Biochemist: The target is the bacterial large ribosomal subunit protein uL23: MYYVIKRPLITEKNSILAEKGVYVFEVDKDASKDEIKKAVEKYFRVKVANVNTANCRGRSKRTRFGVSKPVAWKKALVRLNKGEKISLFEGA

The starting binder is an antibody Fv, numbered sequentially along each chain: VH: QVQLVQSGAEVKKPGASVKVSCKASGYPFELYYINWVRQATGQGLEWMGWINIVKGETGYAQKFQGRVTMTRNTSISTAYMELSSLRSEDTAVYYCARTVNTGDSIFADYWGQGTTVTVSS VL: QSVLTQPPSVSAAPGQKVTISCSGSSSLIGKYYVSWYQQLPGTAPKLLIYDDNKRASGIPDRFSGSKSGTSATLGITGLQTGDEADYYCGTLDKSPNNALVFGGGTKLTVL

Structure prediction before any mutation:
Amino acid sequence: MYYVIKRPLITEKNSILAEKGVYVFEVDKDASKDEIKKAVEKYFRVKVANVNTANCRGRSKRTRFGVSKPVAWKKALVRLNKGEKISLFEGA
Amino acid sequence: QVQLVQSGAEVKKPGASVKVSCKASGYPFELYYINWVRQATGQGLEWMGWINIVKGETGYAQKFQGRVTMTRNTSISTAYMELSSLRSEDTAVYYCARTVNTGDSIFADYWGQGTTVTVSS
Amino acid sequence: QSVLTQPPSVSAAPGQKVTISCSGSSSLIGKYYVSWYQQLPGTAPKLLIYDDNKRASGIPDRFSGSKSGTSATLGITGLQTGDEADYYCGTLDKSPNNALVFGGGTKLTVL
């Protein structure tokens, strides 16, 4: 169950970015930009112009042992070539 | 390895409802659409609708609008199709299919094994 | 009637070539990519060709796709008895709900 691209990140801010050709995903924390580019191109059959990544902190969770440490995660901002779209982010 | 496994065959009376499940494995479930397609015996493929897994949004064929509901549970990688007010004409094999959707293309690259639904009085 | 028109049947002998046509309107097949599916008896459909002419993973090169104007064609060479199946074309219909629409299907008989 290991994937370079884990899930799309759908928020109001990220939906505005999608209108501008930039698509935001949660990715494996160890994934390189080149791995992310190749995965997006394979999954969505699109051409990627640029990938930027950011390291993020997760929320702490309450467990039976107290509050857990925040889990690090990574997001990717994926810019597509002009005219390319990923339908998954579009509304109906 | 991508796999879509559907729930077992159903026998229903007219007026009842049926809910078919489609459990996905081997790929990131939220990255794709699931489409539902049915086929009556000796007939062609009939598109019923799609669900956008991450957003939960749906699009239905006009013929089924008002009778079909497509849902999903992302925590167990499962999509559902519920068809209500069943008639004998709804007797068919129901398929789920993963689709790749772009601006100019839609195609179903992996299909479930099908679920036979029989509606008889 | 289907919005995509296919011949109801075609036949050819083992080892020969057959083509299966799929025609539609300029606002559908003339604008959007075509996919092709094989359905062996008693089984689910299987993707053969996507985006007009690209083979799906694991599909041998004796299956090919092409499109000219409003007509798409599936070509099968070196016919085998195992190729007896129903074949469907499909495409995107954006109105109203971005549907995956299918042709009526073509039954291939290998004599």

Where do they meet?

Structural biologist: Heavy-chain CDR-H1 covers a largely nonpolar patch formed by target Tyr3, Ile5, Pro8, Phe25, Tyr43 and Phe44, with a salt bridge to target Arg7. CDR-H2 reaches target Ile10, Leu88 and Ala92, CDR-H3 hydrogen-bonds to target Ser87, and the light chain meets target Arg45. All structures and binding effects here are computed, not measured.

Biochemist: Each trial is compared with the parent, the best design so far. What do heavy-chain E30Y, L31K and N52R do?

Structural biologist: They are predicted to destabilize the complex severely. In the parent, heavy-chain Glu30 pairs with target Arg7, heavy-chain Leu31 sits in the nonpolar patch, and heavy-chain Asn52 hydrogen-bonds to the backbone of target Leu88. The variant has no reliable pose, but losing a salt bridge and burying a lysine could both be costly.

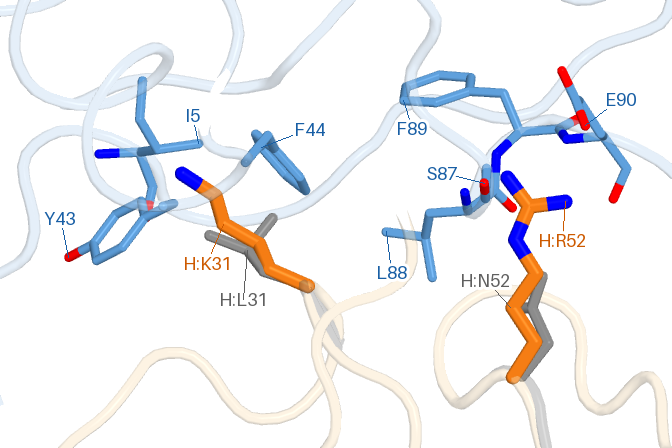
Heavy-chain L31K and N52R are overlaid on the parent's pose near target Ile5, Phe44 and Leu88, with old side chains gray, new ones orange and target residues blue. Each close-up shows one of several predicted models, with close polar atoms joined by dashes; the text counts only contacts that most of the models share.

Biochemist: What about heavy-chain P28Y with F107E?

Structural biologist: The pair is predicted to be very damaging. Pro28 in CDR-H1 rests against target Tyr3 and Tyr43, while Phe107 in CDR-H3 only grazes target Arg45. Tyrosine may fit poorly in proline's place, though the new contacts are uncertain.

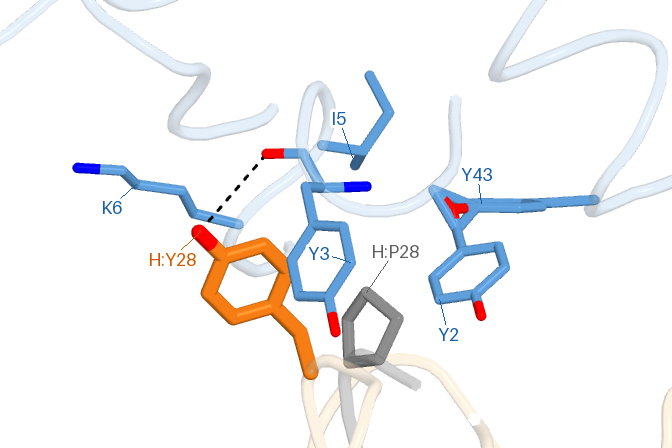
Heavy-chain P28Y is shown with target Tyr3, Ile5 and Tyr43.

Biochemist: And heavy-chain E30F and K55I with light-chain Y50W?

Structural biologist: They are predicted to destabilize the complex. In the parent, Lys55 in CDR-H2 contacts target Ile10, and light-chain framework Tyr50 contacts target Arg45. The variant cannot be placed confidently, but phenylalanine cannot keep the salt bridge to target Arg7, which may contribute.

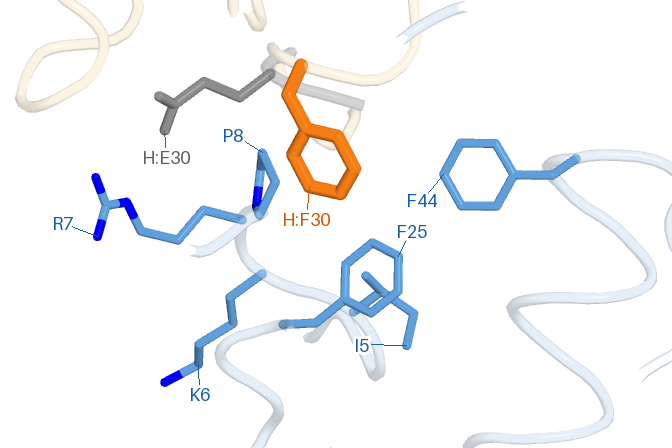
Heavy-chain E30F appears beside target Lys6, Arg7 and Pro8.

Biochemist: How does heavy-chain P28M fare alone?

Structural biologist: It is predicted to destabilize the complex greatly. Methionine's position is unresolved. Proline restricts the backbone and often stacks well on aromatic rings, so I infer that it both shapes the loop and suits target Tyr3 and Tyr43.

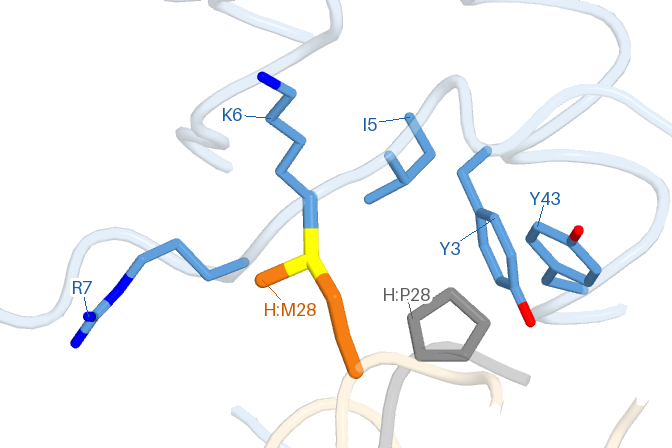
Heavy-chain P28M is drawn with target Tyr3, Lys6 and Tyr43.

Biochemist: What happens with heavy-chain Y33F and V54A?

Structural biologist: They are predicted to stabilize the complex, and both are carried forward. Phe33 in CDR-H1 gives up tyrosine's hydrogen bond to the backbone of target Ser87, but lies against that residue and still meets target Leu88. Ala54 in CDR-H2 keeps target Pro8 while losing Ile10 and Leu88, and heavy-chain Leu31 loses target Pro8. Smaller side chains may let the loops settle more comfortably, though neither mutation can be credited alone.

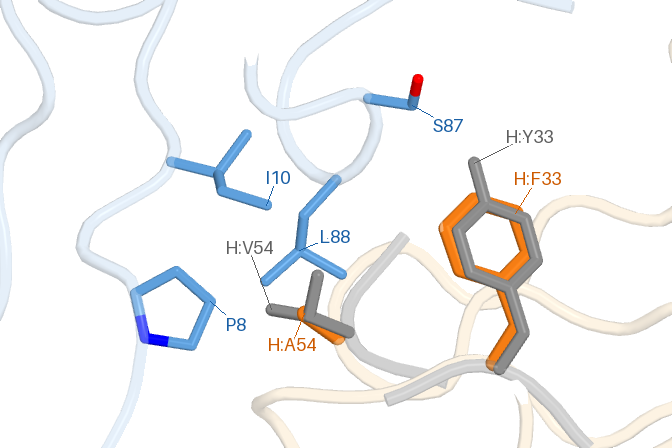
Heavy-chain V54A and Y33F are shown with target Pro8, Ile10, Ser87 and Leu88.

Biochemist: On that parent, what do heavy-chain P28L and Y32I do?

Structural biologist: They are predicted to be highly damaging. Both original CDR-H1 residues lean on target Tyr43. No dependable pose emerges, but branched aliphatic side chains may be poor substitutes for two rings against that tyrosine.

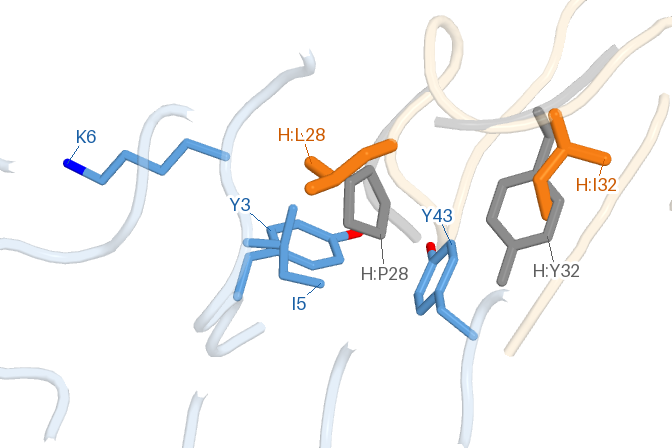
Heavy-chain P28L and Y32I appear near target Tyr3 and Tyr43.

Biochemist: And heavy-chain P28L with E30W?

Structural biologist: That is predicted to destabilize the complex sharply. The leucine retains target Tyr3 and Tyr43. The tryptophan loses the salt bridge, spreads across the nonpolar patch and hydrogen-bonds to the backbone of target Lys6. CDR-H2 gains contacts too, but heavy-chain Leu31 loses target Ile5, Arg7 and Phe25. Extra contact may be no help when it displaces a well-fitted neighbor, although replacing the proline could itself explain the result.

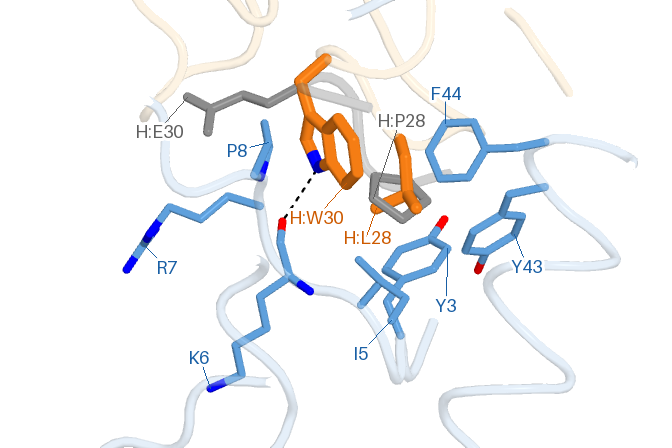
Heavy-chain E30W and P28L are drawn with target Tyr3, Lys6, Arg7 and Tyr43.

Biochemist: What about heavy-chain P28T, E57Q and T102V?

Structural biologist: This trial is predicted to be severely damaging. In the parent, Glu57 in CDR-H2 skims the target's C-terminus, and Thr102 in CDR-H3 bonds through its backbone to target Ser87. The new arrangement is uncertain, but proline's loss is again my suspect.

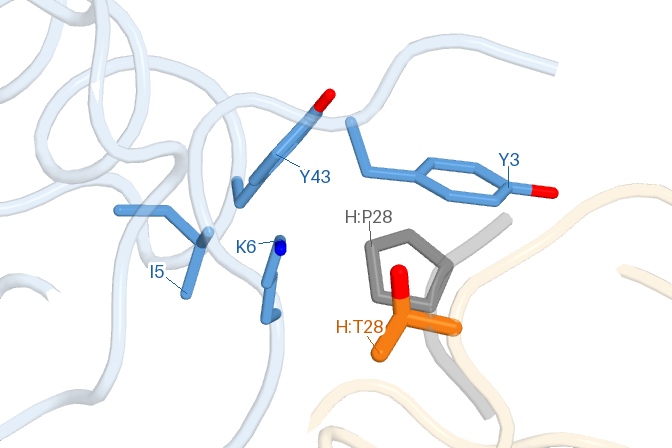
Heavy-chain P28T is shown beside target Tyr3, Ile5 and Tyr43.

Biochemist: Suppose heavy-chain F33Y restores the tyrosine, alongside K55N?

Structural biologist: The combination is predicted to destabilize the complex. The hydrogen bond to the backbone of target Ser87 returns, and the asparagine still touches target Ile10. That bond may not repay the cost of stripping water from the hydroxyl, or the lysine may matter.

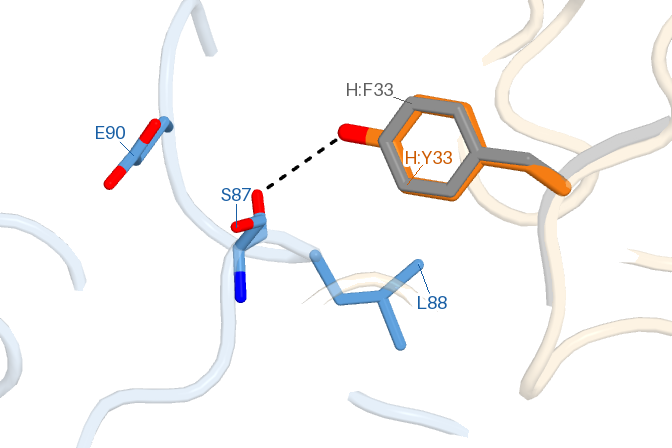
Heavy-chain F33Y appears with target Ser87, Leu88 and Glu90.

Biochemist: How do heavy-chain A54L, K55F and N101Q fare?

Structural biologist: They are predicted to destabilize the complex strongly. The parent's two CDR-H2 residues touch target Pro8 and Ile10, while Asn101 in CDR-H3 shares a backbone-to-backbone hydrogen bond with target Ser87. Bulkier residues could crowd CDR-H2, though there is no trustworthy pose to confirm it.

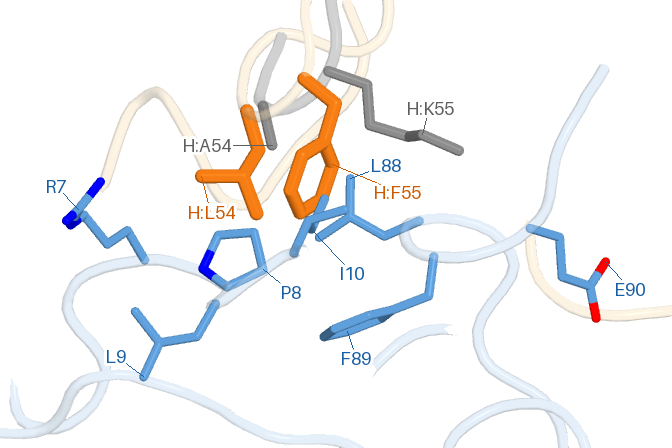
Heavy-chain K55F and A54L are overlaid on the parent's pose near target Pro8, Ile10 and Leu88.

Biochemist: And heavy-chain F33E with N101D?

Structural biologist: These are predicted to be very damaging. Both parent residues meet target Ser87, and the phenylalanine also covers target Leu88. The variant's geometry is unclear, but two carboxylates probably suit this uncharged spot poorly.

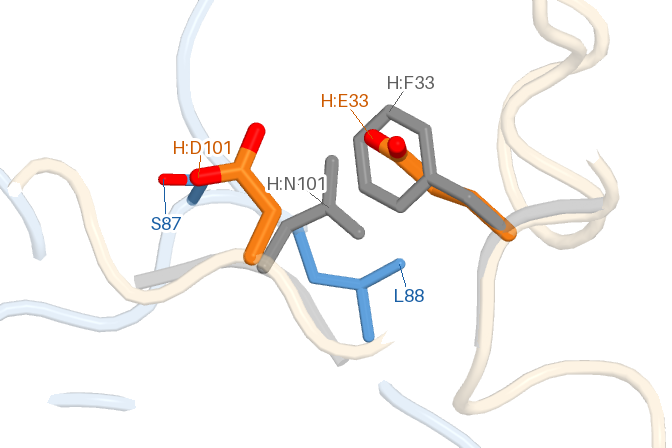
Heavy-chain N101D and F33E are overlaid on the parent's pose beside target Ser87 and Leu88.

Biochemist: What do heavy-chain L31Y and T102S do?

Structural biologist: They are predicted to destabilize the complex greatly. Heavy-chain Leu31 nestles among target Ile5, Arg7, Phe25, Tyr43 and Phe44. Serine could in principle keep threonine's backbone bond to target Ser87, so I suspect the larger, more polar tyrosine, although neither new residue is reliably placed.

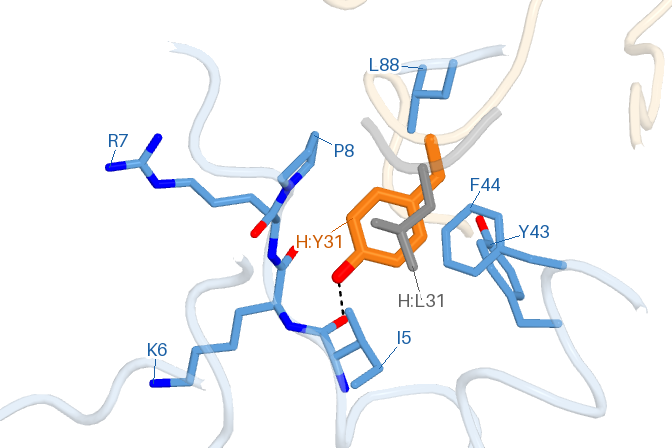
Heavy-chain L31Y is drawn among target Ile5, Arg7, Tyr43 and Phe44.

Biochemist: What about heavy-chain K55L with light-chain L92Y?

Structural biologist: The pair is predicted to be damaging. The new leucine still meets target Ile10, and position 92 in CDR-L3 makes no lasting contact either way. Heavy-chain Phe33 trades target Ser87 for Ala92, and heavy-chain Val100 loses target Phe44, so the cost may be indirect.

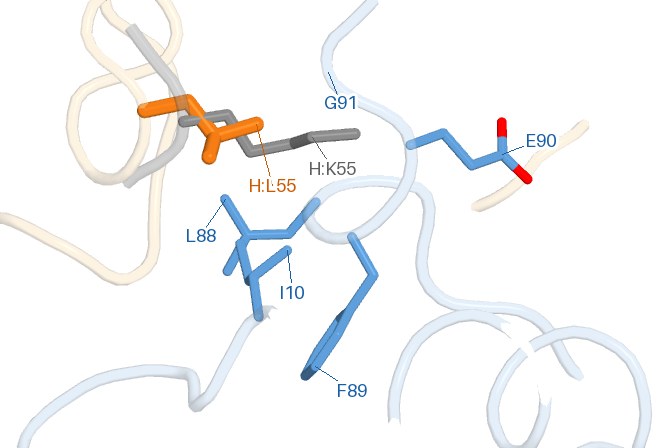
Heavy-chain K55L is shown with target Ile10, Leu88 and Phe89.

Biochemist: And heavy-chain E57Q and I106K with light-chain Y50F?

Structural biologist: They are predicted to be advantageous, and all three join the parent. The glutamine brushes target Gly91, the CDR-H3 lysine has no steady contact, and the phenylalanine stays against target Arg45. Heavy-chain Phe33 gains target Gly91 and Ala92, and heavy-chain Asn52 gains a hydrogen bond to that glycine's backbone. CDR-H3 loses Val100's contact with target Phe44, plus backbone bonds to target Ser87. Removing negative charge near target Glu90 and the C-terminus may help, but no mutation is isolated.

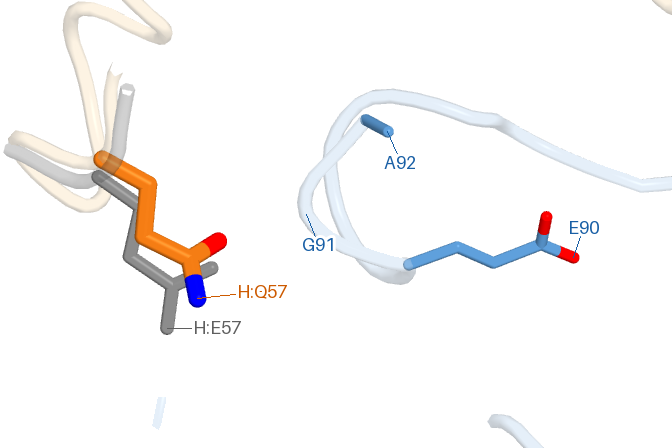
Heavy-chain E57Q appears beside target Glu90, Gly91 and Ala92.

Biochemist: What happens with heavy-chain N52S and T102D?

Structural biologist: They are predicted to destabilize the complex. The aspartate adds a salt bridge to target Arg45, which threonine simply touched. However, the shorter serine loses asparagine's hydrogen bonds to the backbone of target Leu88 and Gly91, and light-chain Asn98 loses target Ala92. Those losses plausibly outweigh the new charge pair.

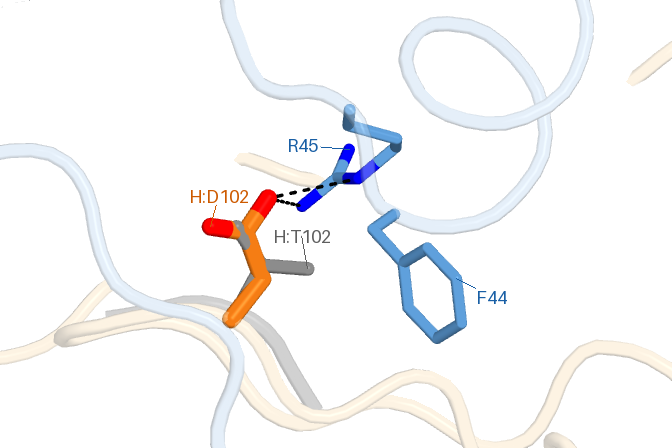
Heavy-chain T102D is drawn with target Phe44 and Arg45.

Biochemist: How does heavy-chain N101R fare?

Structural biologist: It is predicted to be tolerated, with essentially no change, so the parent stays. Asparagine's backbone hydrogen bond to target Ser87 gives way to a bond from arginine to the backbone of target Ala92, apparently an even exchange.

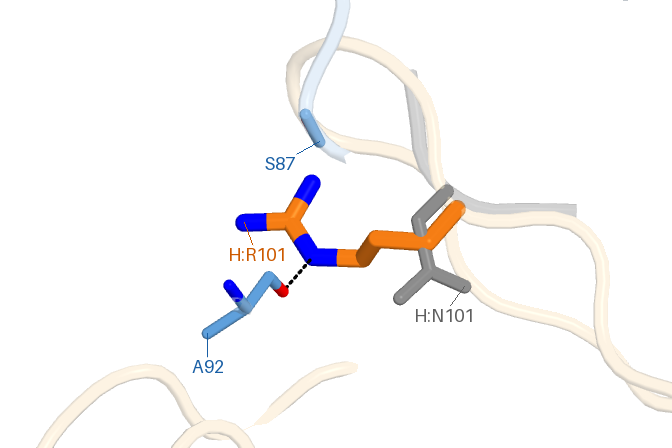
Heavy-chain N101R is shown with target Ser87 and Ala92.

Biochemist: And heavy-chain Y32F?

Structural biologist: It is predicted to stabilize the complex and is kept. Either ring lies against target Tyr43. Elsewhere, heavy-chain Lys55 loses a hydrogen bond to the backbone of target Phe89, and light-chain Lys54 is no longer close to the like-charged target Arg45. Reduced repulsion or easier burial without the hydroxyl could explain the gain.

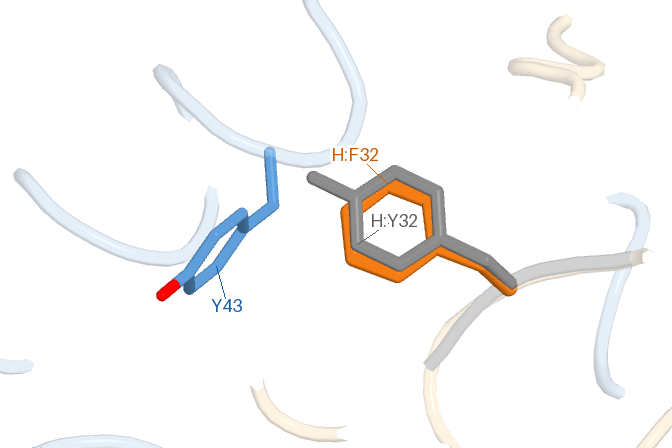
Heavy-chain Y32F appears beside target Tyr43.

Biochemist: Which design is best overall?

Structural biologist: The one carrying heavy-chain Y32F, Y33F, V54A, E57Q and I106K with light-chain Y50F, predicted to form a far more stable complex than the start: VH: QVQLVQSGAEVKKPGASVKVSCKASGYPFELFFINWVRQATGQGLEWMGWINIAKGQTGYAQKFQGRVTMTRNTSISTAYMELSSLRSEDTAVYYCARTVNTGDSKFADYWGQGTTVTVSS VL: QSVLTQPPSVSAAPGQKVTISCSGSSSLIGKYYVSWYQQLPGTAPKLLIFDDNKRASGIPDRFSGSKSGTSATLGITGLQTGDEADYYCGTLDKSPNNALVFGGGTKLTVL

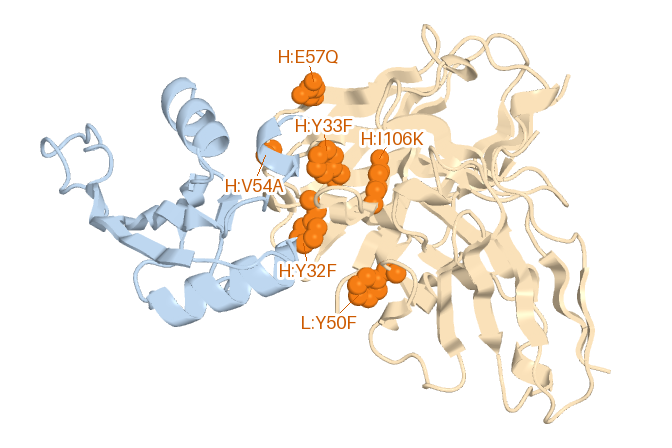
The whole final complex shows the target in pale blue and the binder in pale orange, with side chains that differ from the start as orange spheres.

Biochemist: So what does this target want from a binder?

Structural biologist: The predictions favor a closely fitted CDR-H1: Pro28 against target Tyr3 and Tyr43, heavy-chain Glu30 paired with target Arg7, and heavy-chain Leu31 in the nonpolar patch. They favor phenylalanine at heavy-chain 32 and probably 33. In CDR-H2, they favor a small residue at 54, lysine at 55, perhaps a neutral residue at 57, and Asn52 bonding to the target's backbone.

In the final model, heavy-chain Trp50 and Asn101 and light-chain Asn98 also hold the target's C-terminus, while heavy-chain Ser105 and Phe107 and light-chain Asp51 offer target Arg45 a hydrogen bond, a ring and an opposite charge.

The predictions most directly disfavor replacing heavy-chain Pro28. With less certainty, because the mutations come in groups, they disfavor aromatics at heavy-chain 30, charge or bulk at 31, an acid at 33, replacing the asparagine at 52 and enlarging 54.